Mutating a nanobody against the ribonuclease VapC

The target was VapC, a bacterial ribonuclease of the kind found in toxin-antitoxin systems. The site was a largely helical surface with an adjoining loop.

Target sequence: MYLLDTNVVSELRRASRADPRVLAWAHGVPTAALFISVITLLELEKGVLLAERRDPIQGAMLRAWLSGQVEPSFADRTLVIDAATAKRCAALHVPNPRPDRDSLIAATALEHGFAVVTRNVADFAGTGVAVLDPWLS

Starting nanobody: QVQLQESGGGLVQAGGSLRLSCAASGTTFPPLAMGWYRQAPGKERELVAGILLDGSAGYADSVKSRFTISRDNAKNTVYLQMNSLKPEDTAVYYCAAPVPTPLPGFYWGQGTQVTVSS

Here is the predicted structure of the unmutated complex.
Amino acid sequence: MYLLDTNVVSELRRASRADPRVLAWAHGVPTAALFISVITLLELEKGVLLAERRDPIQGAMLRAWLSGQVEPSFADRTLVIDAATAKRCAALHVPNPRPDRDSLIAATALEHGFAVVTRNVADFAGTGVAVLDPWLS
Amino acid sequence: QVQLQESGGGLVQAGGSLRLSCAASGTTFPPLAMGWYRQAPGKERELVAGILLDGSAGYADSVKSRFTISRDNAKNTVYLQMNSLKPEDTAVYYCAAPVPTPLPGFYWGQGTQVTVSS
């Protein structure tokens, strides 16, 4: 089971223009094994809201993608942050703090026994989470 | 498999017109939005026109009043009517849409060349 970081979902948005290694990895994994965090949903929604303010037609295209494709595709596979995940996340900040988004994603994956799929492997170093970089063949 | 296919490009003199078509296949559900993008040599791909499922349309400032986007949802096809073409409109034109698939993404056509000579 895999927890997709935001940069993987954004790469998949490019579809035929996406890195061929990322596409091959994603097509080789059962769809039922692919999950996202509410933190990724937050980041994608923020990006769409910013686009809607600056370029309404580009924003509408991204909204159609997020609301029409991403959200329905992950409706049953979007992981929340509950109390147990929050406590696990707190432990990742002691003794050494790290960016909140990284620790929340790592804690979510650890709570479920999932691997994090990301381009930014170093962001998860020292968390104990299994990390996969689909840009590496 | 979802595929988008552009047609209607070509060589035209400045002030002329072209009509581009983009047909979607491999899906029975019309996308919530479809768009035309263009990419000139050495430049980034840019959105020039978009259309929503309800027919609401928008345009880049550089093409406003000259280009008209429309869609035929029964045929899963979007059109771009390009009037009063300028040499600056020379580019490869791509259609794109978020279509219903197991992996969410924008699907892109192969592109059609539009060349506007002075």
């Amino acid at each position: 089971m895999y927890l997709l970081d935001t940069n993987v979902v954004s790469e998949l948005r490019r579809a035929s223009r996406a890195d061929p290694r990322v596409l091959a990895w994603a097509h080789g994994v059962p769809t039922a094994a692919l999950f996202i965090s509410v933190i990724t949903l937050l980041e994608l929604e923020k990006g769409v809201l910013l686009a809607e303010r600056r370029d309404p037609i580009q924003g509408a295209m991204l909204r159609a993608w997020l609301s029409g494709q991403v959200e329905p595709s992950f409706a049953d596979r979007t992981l929340v942050i509950d109390a147990a995940t929050a406590k696990r996340c707190a432990a990742l900040h002691v003794p050494n703090p790290r960016p909140d988004r990284d620790s929340l994603i790592a804690a979510t994956a650890l709570e479920h026994g999932f691997a994090v799929v990301t381009r930014n492997v170093a962001d998860f170093a020292g968390t104990g989470v299994a990390v996969l970089d689909p840009w590496l063949s | 498999q979802v595929q988008l296919q552009e047609s209607g490009g070509g060589l035209v003199q400045a002030g002329g017109s072209l009509r581009l078509s983009c047909a979607a296949s491999g899906t029975t559900f019309p996308p919530l939005a479809m768009g035309w993008y263009r990419q000139a040599p050495g430049k980034e791909r840019e959105l020039v026109a978009g259309i929503l499922l309800d027919g609401s349309a928008g345009y880049a400032d550089s093409v406003k009043s000259r280009f008209t986007i429309s869609r035929d949802n029964a045929k899963n096809t979007v059109y771009l009517q390009m009037n009063s073409l300028k040499p600056e409109d020379t580019a490869v034109y791509y259609c794109a849409a978020p279509v219903p698939t197991p992996l969410p993404g924008f699907y892109w056509g192969q592109g059609t060349q539009v060349t506007v000579s002075s």

All structures and outcomes here were computed, and none was checked by experiment. Numbering runs sequentially along each chain, without an antibody scheme, and every mutation was in the binder.

At the start, the binder's CDR3 lay across target R13, M61 and W65, reaching H27 and F74. CDR1 and CDR2 met target M61 and A60, while the framework touched target R17, I57 and Q58. Each candidate was made from, and compared with, the best so far, called the working design.

The first candidate combined L32F and F106Y. L32 grazed target A64 and G68, while F106 shared a backbone hydrogen bond with target R13 and packed against R13, M61, L62 and W65. The mutations were predicted to compromise affinity severely. No reliable pose emerged, so the contacts offered no explanation, and neither change could be blamed alone.

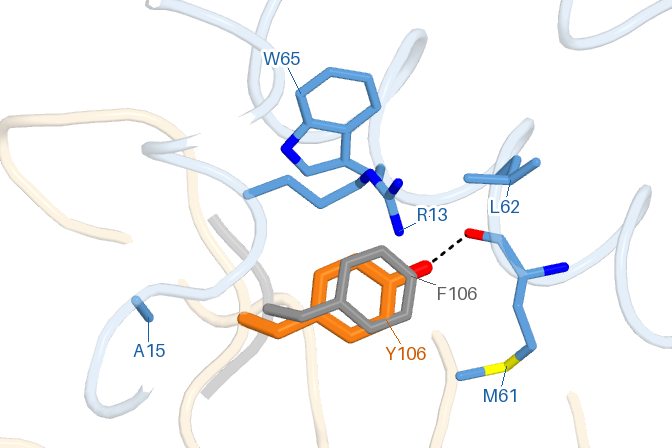
F106Y beside target R13, M61 and W65, with the old side chain gray, the new one orange and target residues blue. Only one of the repeated predictions is pictured each time, with dashes for its possible hydrogen bonds; a bond that most other predictions lack is treated as absent in the text.

Next came G58D in CDR2, where glycine skimmed target I57, and L103F in CDR3, where leucine rested on target A26 and H27. The predicted binding outlook was strongly negative. The binder could not be placed confidently; either the new charge or the larger ring may have fitted poorly.

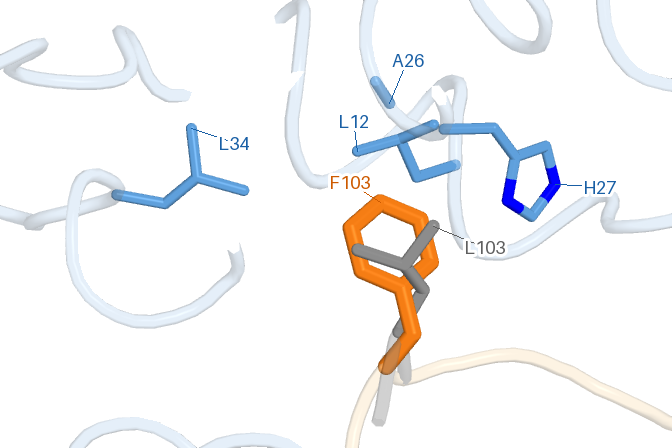
L103F near target L12, A26, H27 and L34.

G35A added a methyl group to a CDR1 glycine at the edge of target M61, and F106W enlarged the ring lying against target M61 and W65. Together they left a much weaker binder in the prediction, with no dependable pose. Crowding around M61 was a possible cause.

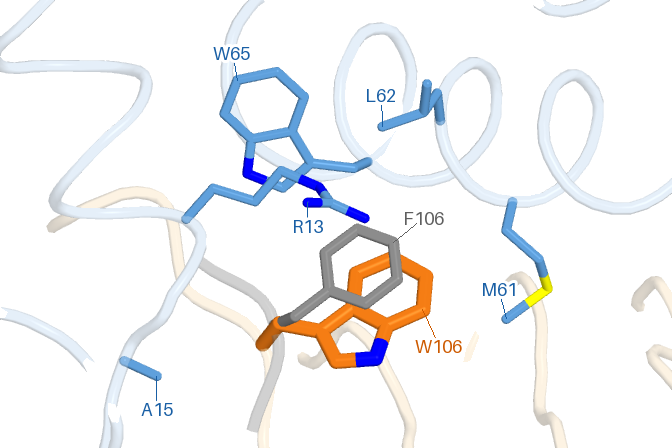
F106W among target R13, M61, L62 and W65.

G50T replaced a CDR2 glycine that just reached target I57, while F106N put a small amide in place of the ring against target M61 and W65. Modelled recognition was far poorer than in the working design. The pose was uncertain, though losing aromatic packing was a plausible cost.

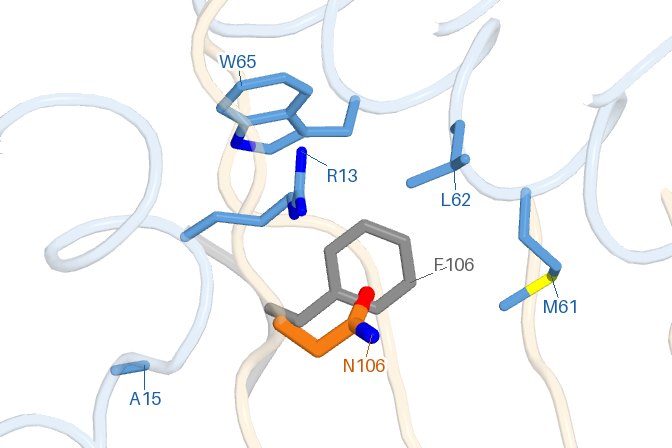
F106N laid onto the earlier design's pose, with target R13, M61 and W65.

Another candidate carried G58S, Y59N and G105T. The first two positions lightly touched target I57, and G105 in CDR3 brushed target L12, R13, A15 and W65. Introducing all three sharply decreased predicted affinity and gave no trustworthy pose. Glycine permits backbone turns that branched threonine resists, which may have mattered.

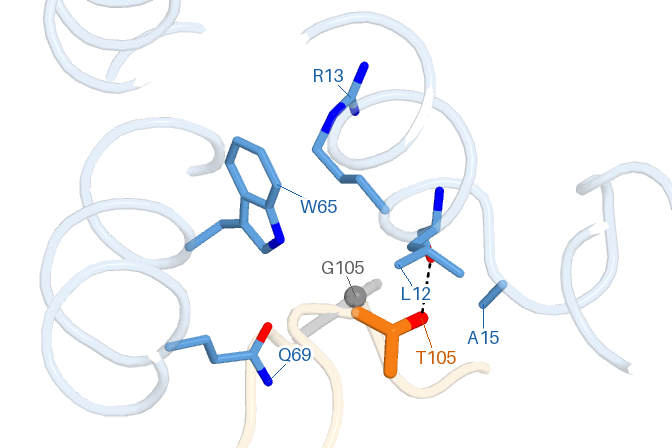
G105T near target L12, R13, A15 and W65.

F106L and Y107K changed neighbouring CDR3 aromatics, the first seated against target R13, M61, L62 and W65, the second against target A15. Computed association was heavily disfavored relative to the working design. No convincing complex formed, perhaps because leucine and lysine could not replace two broad ring surfaces.

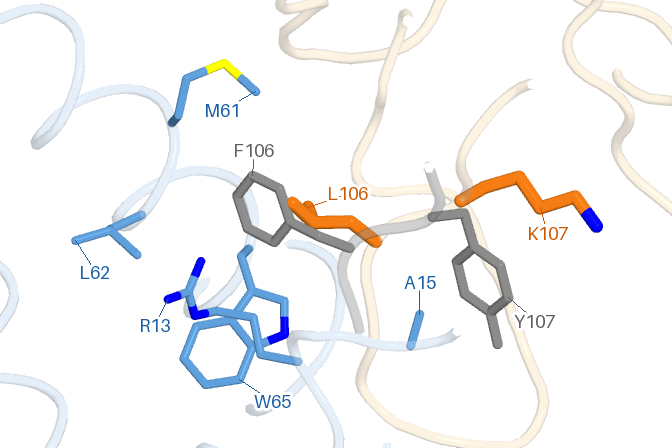
F106L and Y107K with target R13, A15, M61 and W65.

V99Y and P104L also fell in CDR3. V99 had little contact beyond a touch of target Q69, whereas P104 nestled against target Q69, V70, S73 and F74. The mutations were predicted to compromise affinity. The pose was unresolved, leaving lost proline rigidity and added tyrosine bulk as possible reasons.

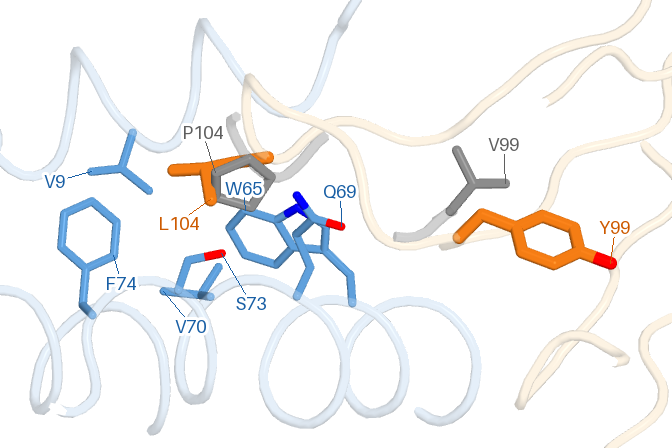
P104L and V99Y near target Q69, V70, S73 and F74.

A33V enlarged a CDR1 alanine resting on target M61, and G58A enlarged the glycine beside target I57. The computed binding outlook was negative. V33 reached target A64 as well as M61, and A58 packed against I57, so the contacts, which grew, did not explain the decline.

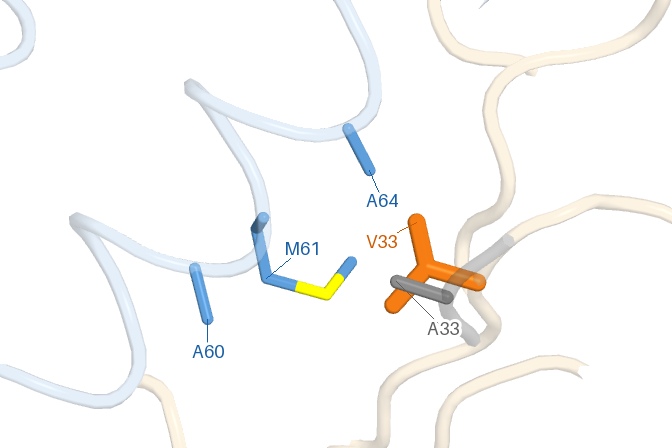
A33V beside target A60, M61 and A64.

L32Q made a CDR1 residue near target A64 and G68 polar, while L103I reshaped the side chain on target A26 and H27. The pair left an about equally good binder in the prediction, and neither mutation was kept. Q32 retained the same faint contacts, and I103 added target L12. Both positions seemed to tolerate these similarly sized replacements.

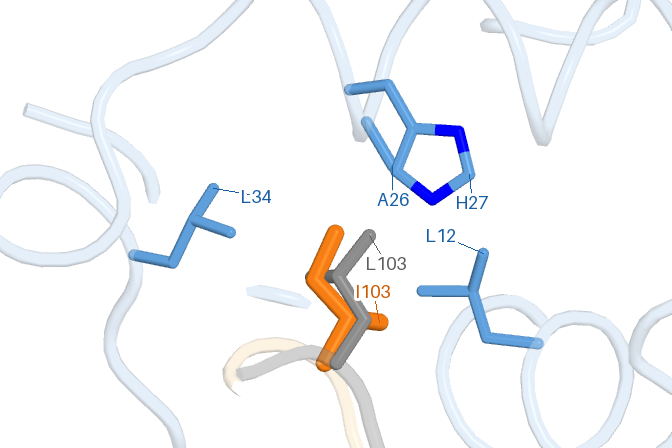
L103I with target L12, A26, H27 and L34.

P98L and T101N came together in CDR3. P98 lay against target A64 and W65, and T101 only grazed target Q69 and S73. Predicted recognition improved, and this became the working design. L98 kept the proline's partners and added Q69. Elsewhere, binder W108 gained a backbone hydrogen bond to target S16, and P104 lost its packing against S73. Leucine may have covered the helix better or freed the loop backbone, although its effect was not isolated.

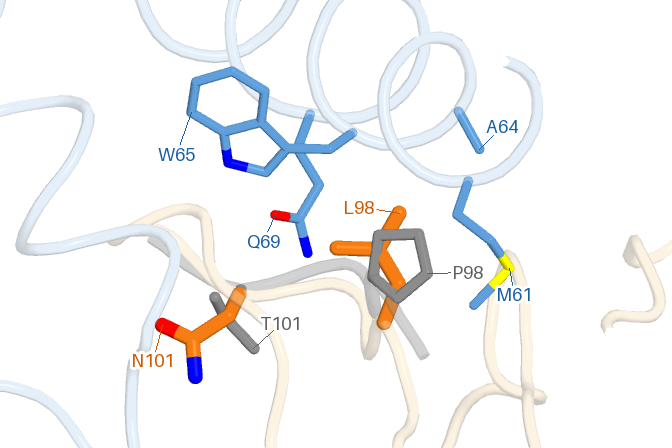
P98L and T101N near target A64, W65 and Q69.

The next candidate paired Y59L, at the fringe of target I57, with F106Y, where phenylalanine touched target R13, M61 and W65. Modelled association was favored over the working design, and both mutations were carried forward. Y106 kept the backbone bond with R13, packed only against M61 and formed a hydrogen bond to the M61 backbone. L59 remained peripheral, and binder A33 lost its packing against M61.

Tyrosine plausibly helped by adding a hydroxyl while preserving the ring. Yet F106Y had fared badly alongside L32F in the starting design, so the partner mutation or the background evidently mattered.

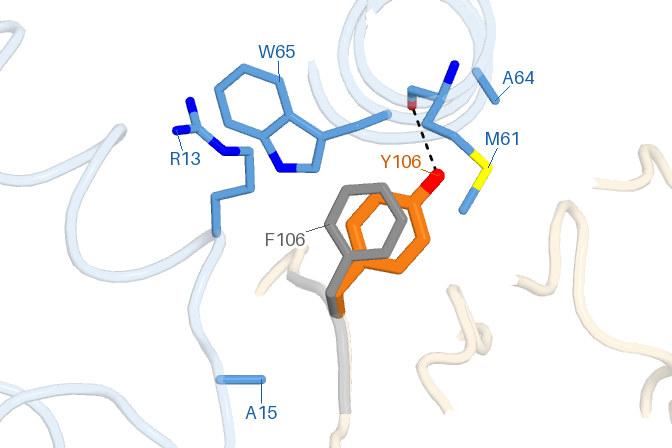
F106Y with target R13, M61, A64 and W65.

G50M, L98V and N101S followed. G50 skimmed target I57 and M61, L98 packed against target A64, W65 and Q69, and N101 just reached Q69. Introducing the three increased predicted affinity, and all entered the working design. M50 lay across target I57, A60 and M61, V98 kept leucine's partners, and S101 made a backbone hydrogen bond to target S73.

Binder L47 also gained packing against M61, and Y106 regained R13 and W65 while losing its hydrogen bond to M61. L103 loosened from target A26 and H27. Flexible, nonpolar methionine probably filled space over a hydrophobic patch, but the credit belonged to the set.

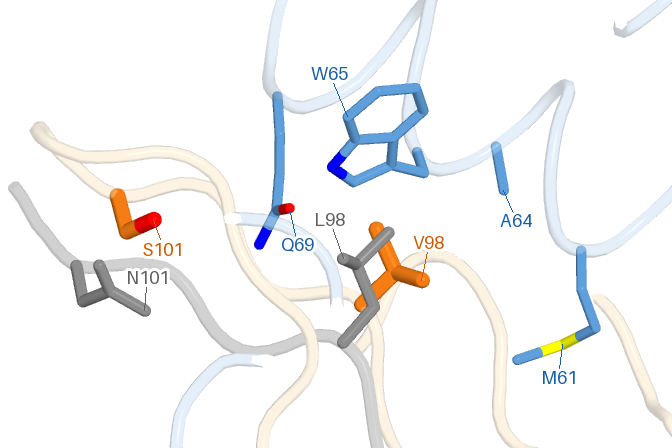
L98V and N101S near target A64, W65 and Q69.

G58T and L59F altered two marginal neighbours of target I57, and G105W replaced a glycine that now made a backbone hydrogen bond to target Q69. The mutations were expected to compromise affinity greatly. There was no credible pose to inspect; tryptophan may have been too bulky for that turn of CDR3.

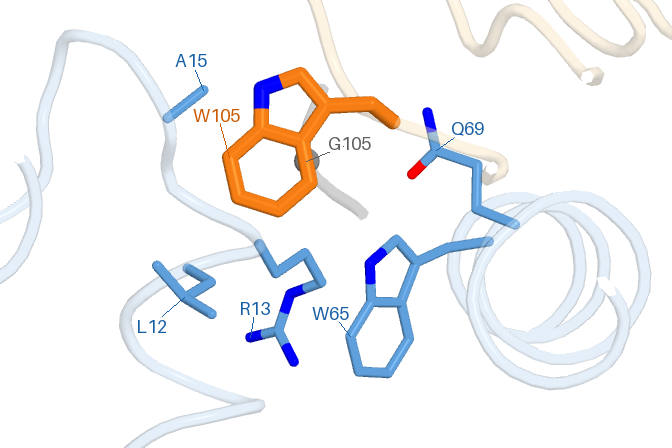
G105W laid onto the earlier design's pose, with target R13, W65 and Q69.

G35S and G58Q gave polar side chains to glycines lightly touching target M61 and I57, respectively. The modelled binding outlook was strongly negative. Both new residues packed against those same neighbours, so lost contact was not the explanation. Polar groups may have been costly against this nonpolar surface, or the glycines may have mattered to the binder's own shape.

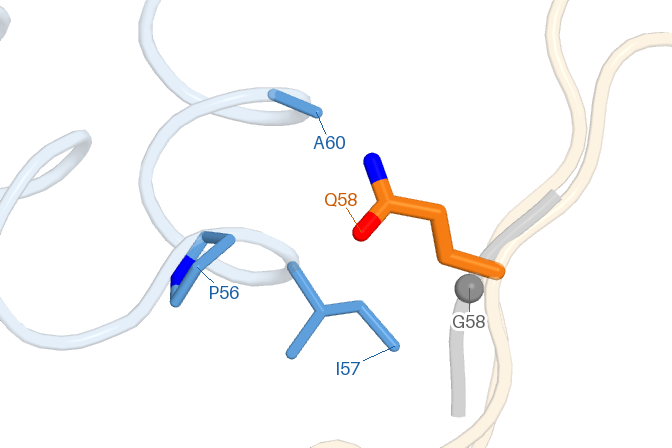
G58Q beside target P56, I57 and A60.

P104L and G105Y replaced the proline on target Q69, V70 and F74 and the glycine bonded to Q69. They left a far weaker binder by prediction. L104 kept V70 and F74 and made a backbone hydrogen bond to target W65. Y105 retained the Q69 bond, packed against target A15, L23 and H27, and hydrogen bonded to H27. Binder W108, however, lost its bond to the backbone of target R14. The proline-glycine pair may have set a loop shape worth more than the added contacts.

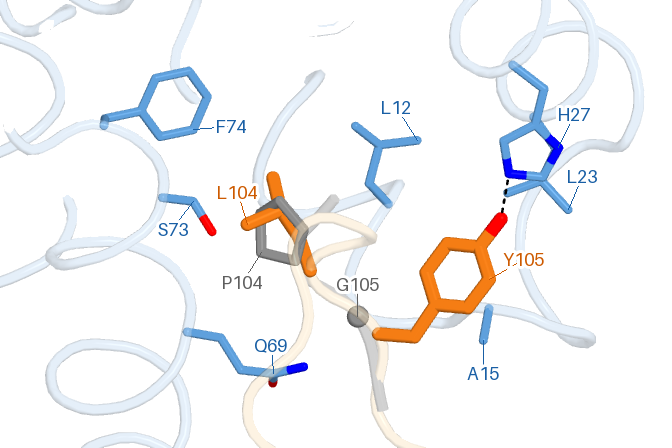
P104L and G105Y with target A15, L23, H27, Q69 and F74.

G35F and G58R placed large side chains where the glycines brushed target M61 and I57. Computed recognition was far poorer than in the working design, and no reliable pose was found. A lack of room would fit the losses seen with smaller replacements at these positions.

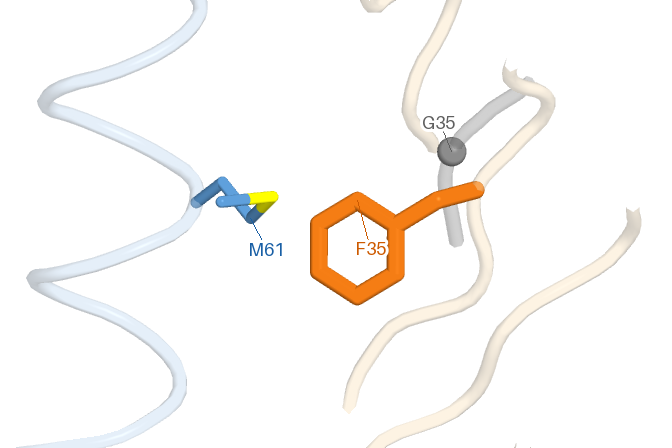
G35F beside target M61.

L103A, P104N and Y106F were tried together. L103 loosely bordered target L12, A26, H27, L34 and S73; P104 sat on target Q69, V70 and F74; and Y106 held target R13, M61 and W65. Predicted association was strongly disfavored, and the binder took a different pose. A103 had no steady contact, N104 grazed target R63, and F106 moved to target R63, A64, S67 and G68. Since phenylalanine had occupied the original site before, the changes at 103 and 104 were the likelier cause.

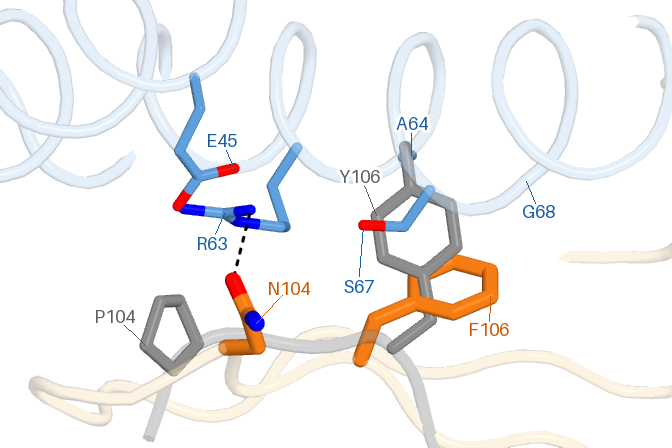
Y106F and P104N with target R63, A64, S67 and G68, the old binder laid onto the new pose.

The best design overall came from the G50M, L98V and N101S candidate. It differed from the start by G50->M, Y59->L, P98->V, T101->S and F106->Y, and was predicted to bind far better, with a confidently modelled interface.

Final sequence: QVQLQESGGGLVQAGGSLRLSCAASGTTFPPLAMGWYRQAPGKERELVAMILLDGSAGLADSVKSRFTISRDNAKNTVYLQMNSLKPEDTAVYYCAAVVPSPLPGYYWGQGTQVTVSS

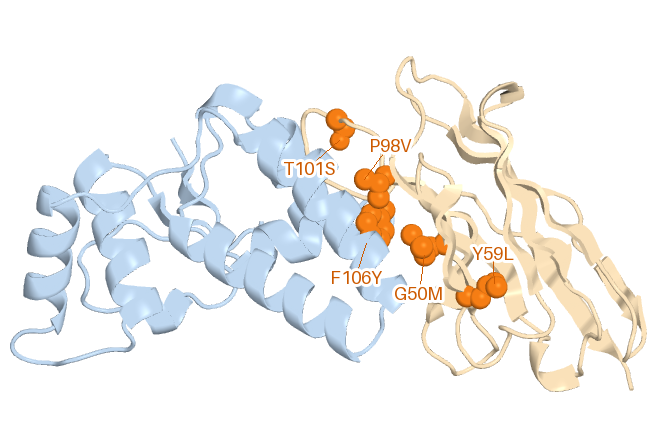
The whole final complex, with the target pale blue, the binder pale orange and side chains that differ from the start as orange spheres.

The predictions favored nonpolar cover for target I57, A60, M61, A64 and W65, supplied by binder L47, M50 and V98, with tyrosine or phenylalanine at 106 packing on the helix and bonding through its backbone to target R13. They favored P104 against target V70 and F74, and a CDR3 shape that let positions 99, 101 and 105 make backbone hydrogen bonds to target Q69 and S73. Framework W108 and R45 held the target loop at R17, despite the like charges of the two arginines.

Every candidate that replaced binder G35, G58, P104 or G105 fared worse, as did those with tryptophan, leucine or asparagine at 106, although none of these changes was tested alone. On that evidence, the predictions favored keeping those glycines and the proline, a single aromatic ring at 106, and hydrophobic side chains at 50 and 98.